An arginine stands among glutamates on one helix of the target, a TrkA-N domain protein from Halobacteria, giving an acidic surface a point of positive charge. The binder is a helical minibinder of 79 residues.

Target sequence: MRKDIIVVGAGRVGRRVVESLDSDRQRIAVVEPNADTCQQLSTKHKRVIQGDGTAPETMDRAGLADADVVAALTDDTEINLAVCEMAREHAPDARTVLRIARDGERDYGYRSFVDSTVYPAAAGASVAVEQITSE

Starting binder: DPPTKLEKLLTIIIARIKARIARYKREIREVAAAGGPDAPRQIAKLKRYLRDAKGDLRQMKDLLRHPIRERRARARAQQ

The two are predicted to dock like this:
Amino acid sequence: MRKDIIVVGAGRVGRRVVESLDSDRQRIAVVEPNADTCQQLSTKHKRVIQGDGTAPETMDRAGLADADVVAALTDDTEINLAVCEMAREHAPDARTVLRIARDGERDYGYRSFVDSTVYPAAAGASVAVEQITSE
Amino acid sequence: DPPTKLEKLLTIIIARIKARIARYKREIREVAAAGGPDAPRQIAKLKRYLRDAKGDLRQMKDLLRHPIRERRARARAQQ
């Protein structure tokens, strides 16, 4: 059975997640406020909703009421929290995936401006895919 | 140091989750008191929502620890 998945934010993490999801097993709606990004996504993806993911009308167009998963994957932790809270209130049967964006400057105790190693966006995408696809 | 923007937002969200937990507990009591053939199914669903909300509360409280720890670390470094 196909899962209905809403991905909020098509920045580095969200785009990688959308590209990694198996479209035969999932129906994916991507919510993104930036028009140029939406244009680029629409060349490959059928369900691209331009809008503010914190706006209820945008999430209604994305199919929030019937969503199995809502993944808030923007670079803004505050936006992601608001999206997940909306999903818990209005679609309590959906699984919510919350990205804590780049608090790593503080949370990991490490300077993110040093070319030191790790691609937090890549690591975040892998974790998000696991949470979206787990049972 | 004053609370950060994230700290203020998390405080609001935590309050909303606490209110949602109280609402689910009340609804469970009301469904149990009213009874009927669907009451067990309704109560099971509400208990699942309650469990999820309690998990959310733990997660948001854990997230709140990070900004508070950062403020305290900066205050100590300035002493």

The binder's first helix lies along target E78, L81, E85 and E89, while its second meets that arginine, R88, and the loop at P92 and D93. All structures and binding effects here are computed, not measured. Each candidate mutates the parent sequence, the best binder so far.

## Candidate 1

What do Y49H and D56F do in helix 2?

Result: The modelled interaction gets much weaker. In the parent sequence, binder Y49 rests on target P92 and hydrogen-bonds to D93, while binder D56 forms a salt bridge with target R88. The candidate cannot be placed reliably, so its contacts are unknown. Both mutations are dropped.

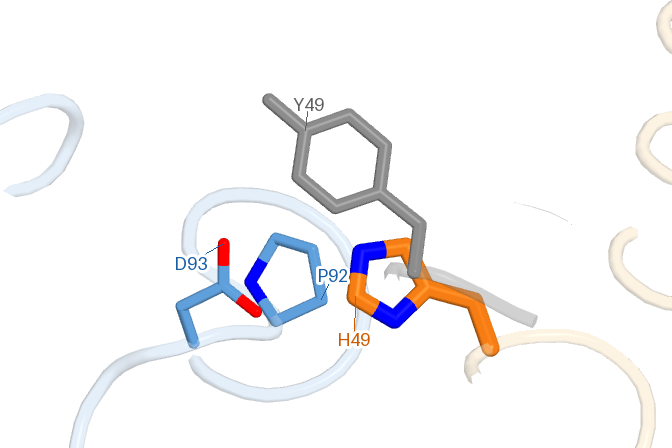
Y49H beside target P92 and D93, with the old side chain gray, the new one orange and target residues blue. Throughout, dashed lines are the polar contacts of just the one model drawn; the discussion ignores those that don't recur across predictions.

## Candidate 2

How does R23S in helix 1 fare alongside L63F in helix 2?

Result: The pair is computed to be unfavorable and is dropped. Serine gives up the salt bridge from binder R23 to target E89. Phenylalanine lies against target I100, Y108 and Y110, where leucine only grazed L81 and I100. The lost charge pair may outweigh the added packing, but neither mutation is tested alone.

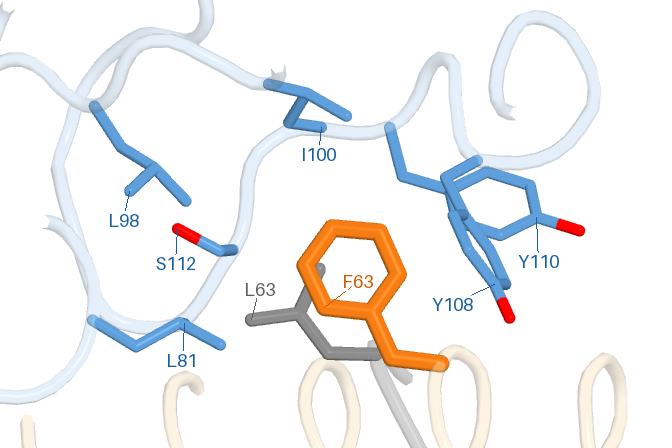
L63F among target residues including I100, Y108 and Y110.

## Candidate 3

Does M60I, in helix 2, make a difference?

Result: Predicted binding is about the same. The side chain moves from target L81 to F113, while binder L10 and I13 also leave L81, apparently an even trade of hydrophobic contacts. The parent sequence stays.

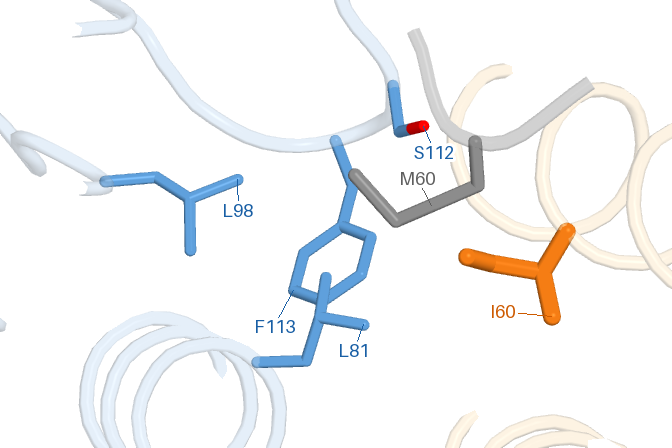
M60I with target L81, L98, S112 and F113.

## Candidate 4

What follows from H66K, farther along helix 2?

Result: The modelled interaction is essentially unchanged, and H66 stays. Histidine only brushes target D107, whereas lysine rests on Y108. Binder Q59 gains a hydrogen bond to target S112 and binder L63 reaches Y108, but binder L10 and I13 lose target L81, perhaps cancelling the gains.

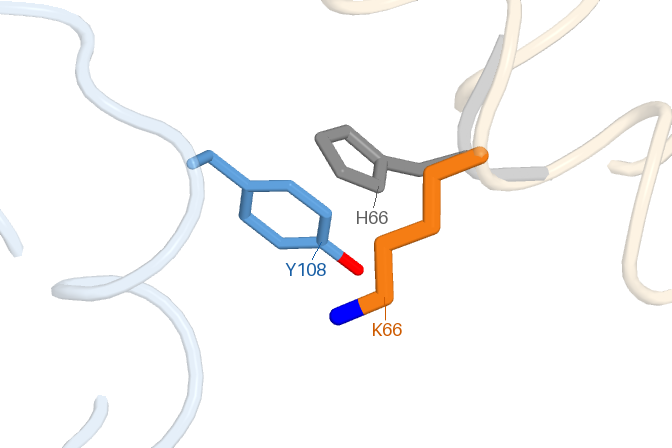
H66K near target Y108, with the old binder superimposed on the new pose.

## Candidate 5

What happens with R16K in helix 1 and Q59N in helix 2?

Result: The modelled interaction gets stronger, and this becomes the parent sequence. Lysine keeps the positive charge and settles against target E85, which arginine scarcely reached. Neither glutamine nor asparagine at position 59 holds a consistent target contact. These small differences do not establish which mutation helps.

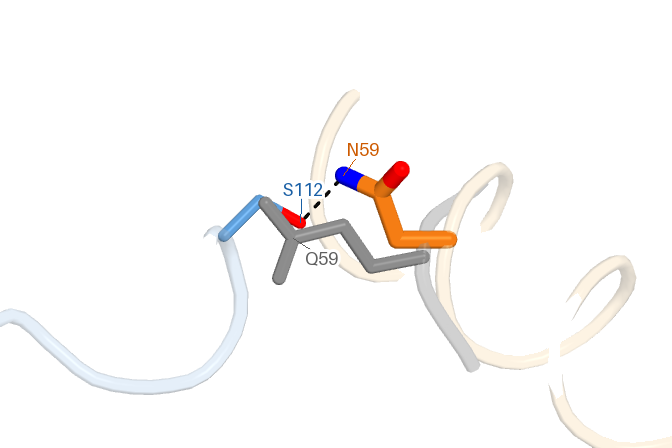
Q59N near target S112, with the old binder superimposed on the new pose.

## Candidate 6

What if R23Y and E70Q remove a charge from each helix?

Result: Predicted binding weakens, so neither is kept. Binder R23 pairs with target E89 and binder E70 lies against target R106, but neither replacement stays in contact. Binder R20 also loses its bridge to E89. Poorer charge complementarity is a plausible cause.

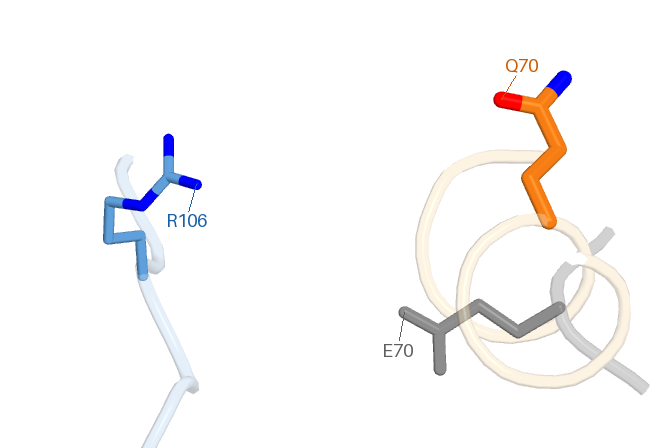
E70Q beside target R106.

## Candidate 7

How does M60I behave with K16 and N59 in place?

Result: This time it is computed to be favorable and joins the parent sequence. Methionine has no lasting contact in this background, while isoleucine meets target F113. Binder N59 gains a hydrogen bond to the target S112 backbone, and binder L6 and L63 reach target Y108, although binder K5 and L6 lose polar bonds to target E78. Unlike in candidate 3, no packing on L81 is surrendered, which may explain the different outcome.

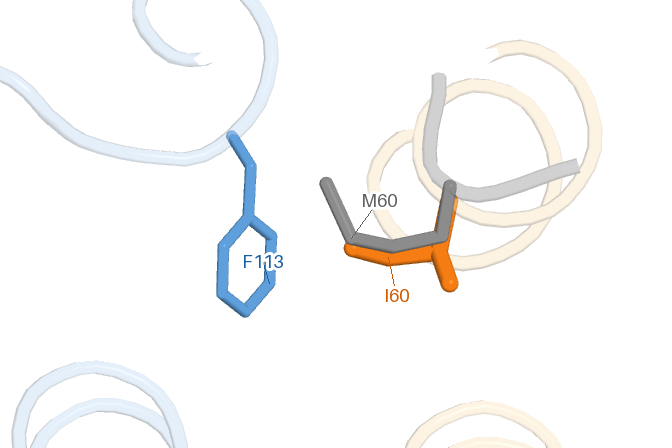
M60I beside target F113.

## Candidate 8

What is the effect of N59T?

Result: The modelled interaction gets weaker, and N59 stays. Threonine touches target S112 and F113 but lacks asparagine's hydrogen bond to the S112 backbone, possibly because its hydroxyl has less reach than the amide. Binder L6, R20 and R23 also lose contacts with target Y108, R88 and E89, respectively.

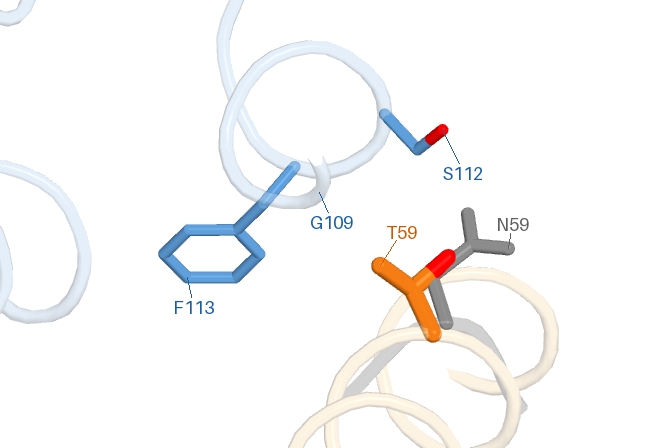
N59T with target G109, S112 and F113.

## Candidate 9

How does D56L, a swap of charge for hydrocarbon, turn out?

Result: It is computed to be strongly unfavorable and is dropped. Leucine still touches target R88 and F113 but cannot form aspartate's salt bridge with R88. Farther along helix 2, contacts with target R106, Y108 and Y110 are lost. This single mutation suggests that packing cannot replace a negative charge opposite R88.

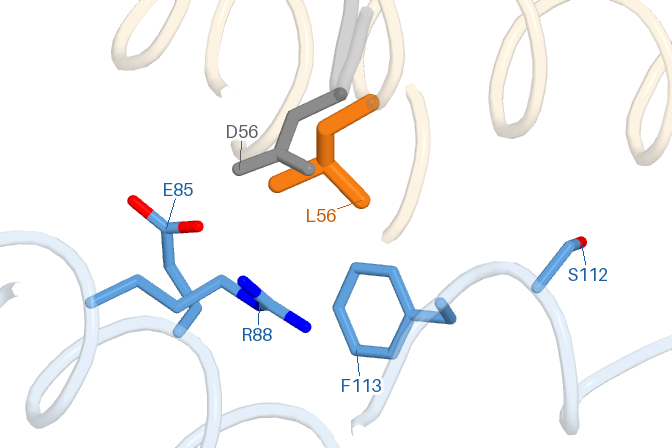
D56L with target E85, R88, S112 and F113.

## Candidate 10

What do L6Y and I13T do to helix 1?

Result: Predicted binding falls sharply, leaving the parent sequence in place. Position 6 moves from target Y108 to I100 and R102, and the smaller, polar T13 leaves target E85 and only skims L81. The binder shifts, and its R20 loses target E89 and approaches R88. Repulsion between those arginines may contribute, but neither mutation can be singled out.

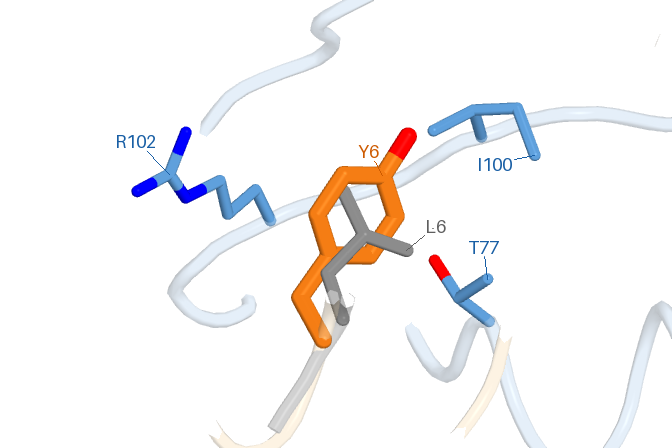
L6Y near target T77, I100 and R102, with the old binder superimposed on the new pose.

## Candidate 11

And if L6Y is paired with D56W?

Result: The modelled interaction gets far weaker, and both are dropped. Binder Y6 trades leucine's contact with target Y108 for packing and a hydrogen bond with Y110. Tryptophan lies against target R88 and F113 without the salt bridge, and binder E70 slips off Y108. Candidate 9 suggests that losing D56 could suffice to explain this.

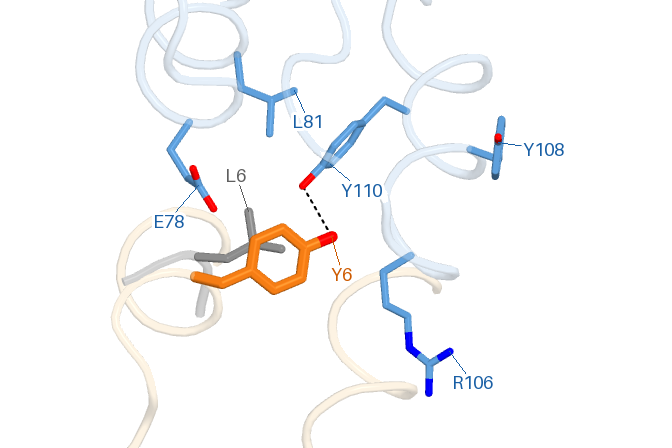
L6Y among target residues including E78, Y108 and Y110.

## Candidate 12

What comes of combining I13V with Y49H?

Result: The combination is computed to be highly unfavorable and is not kept. Valine still meets target E85. Histidine retains tyrosine's contact with target P92 and a hydrogen bond to D93, losing only the packing against D93. The contacts do not explain so large an effect.

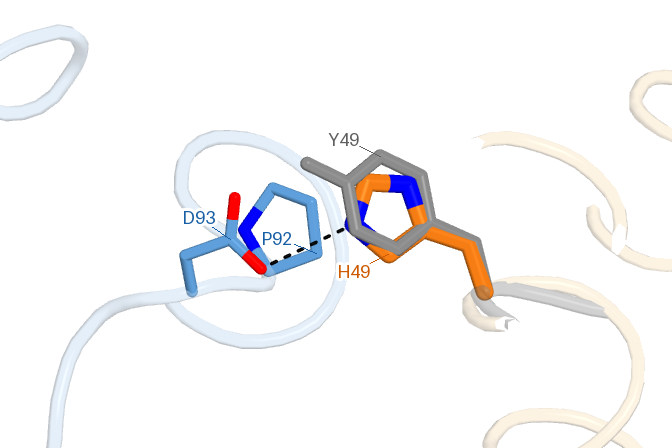
Y49H beside target P92 and D93.

## Candidate 13

How does N59L compare with the parent sequence?

Result: Predicted binding is much weaker, so N59 remains. Leucine contacts target S112 and F113, but its side chain cannot hydrogen-bond. The binder repositions: its K5 regains a bridge to target E78, while its L63 loses G109 and its E70 loses R106 and Y108. Together with N59T, this points to the bond to the S112 backbone as a likely anchor.

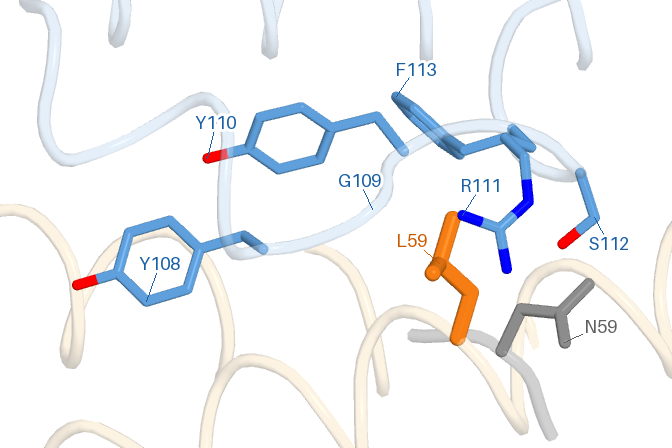
N59L beside the target stretch from Y108 to F113.

## Candidate 14

Where do K16R and H66I lead?

Result: The modelled interaction holds roughly level, and the parent sequence stays. Isoleucine rests on target Y108 as histidine did, now joined by binder P67. Arginine adds a salt bridge to target E85, but binder R20 and R23 lose theirs to E89, and R20 leaves target R88. Gains and losses appear to balance.

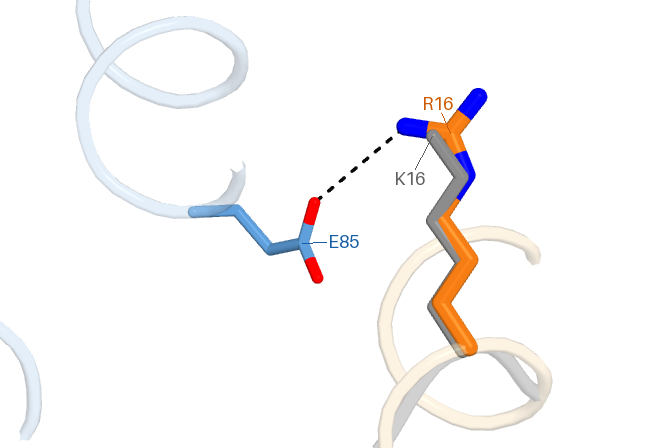
K16R beside target E85.

## Candidate 15

Does moving a side-chain branch, with L63I, matter?

Result: The mutation is computed to be favorable and is kept. Isoleucine covers target Y108, G109 and Y110, just as leucine did, and binder P67 gains contact with Y108. A closer fit is possible, though the contacts do not settle it, since candidate 14 gains the same P67 contact without net benefit.

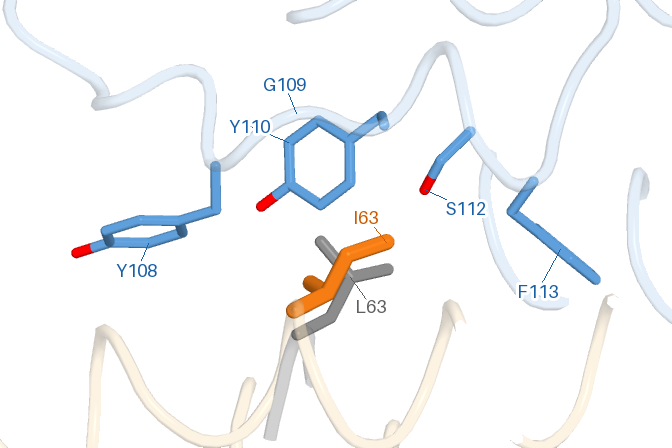
L63I among target residues including Y108, G109 and Y110.

## Candidate 16

What does I17W do in helix 1?

Result: The modelled interaction gets much weaker, and I17 stays. Isoleucine hardly reaches target F113, whereas tryptophan presses on both F113 and R88. Binder K16 gains bridges to target E85 and E89, but binder R20 loses its E85 bridge and R88 contact, and binder I13 leaves target L81. The large ring probably disturbs its neighbors.

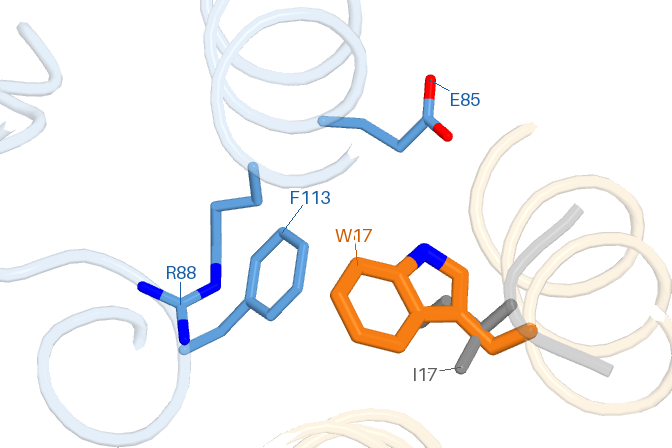
I17W with target E85, R88 and F113.

## What the target wants

The best design is candidate 15, which carries R16K, Q59N, M60I and L63I. It is predicted to bind far better than the start, with a confidently modelled interface.

Final binder: DPPTKLEKLLTIIIAKIKARIARYKREIREVAAAGGPDAPRQIAKLKRYLRDAKGDLRNIKDILRHPIRERRARARAQQ

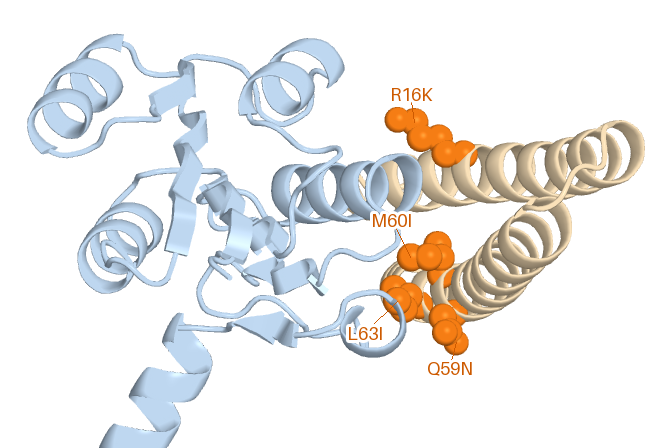
The final complex, with the target pale blue, the binder pale orange and side chains that differ from the start as orange spheres.

On binder helix 2, the predictions favor aspartate at 56 opposite target R88 and asparagine at 59 for the S112 backbone. They favor isoleucine at 63 against target Y108 to Y110 and, with K16 and N59 present, at 60 against F113. Binder Y49 at target P92 and D93, and binder E70 at target R106, also seem worth keeping, though that evidence comes from paired mutations.

On helix 1, the favored model has aliphatic L6, L9 and I13 along target E78, L81 and E85, followed by positive K16, R20 and R23 facing target E85 and E89.

The predictions argue against hydrophobic replacements at binder position 56, side chains at 59 that give up the hydrogen bond, and tryptophan at 17. On this surface, extra packing appears not to repay the loss of a central polar contact.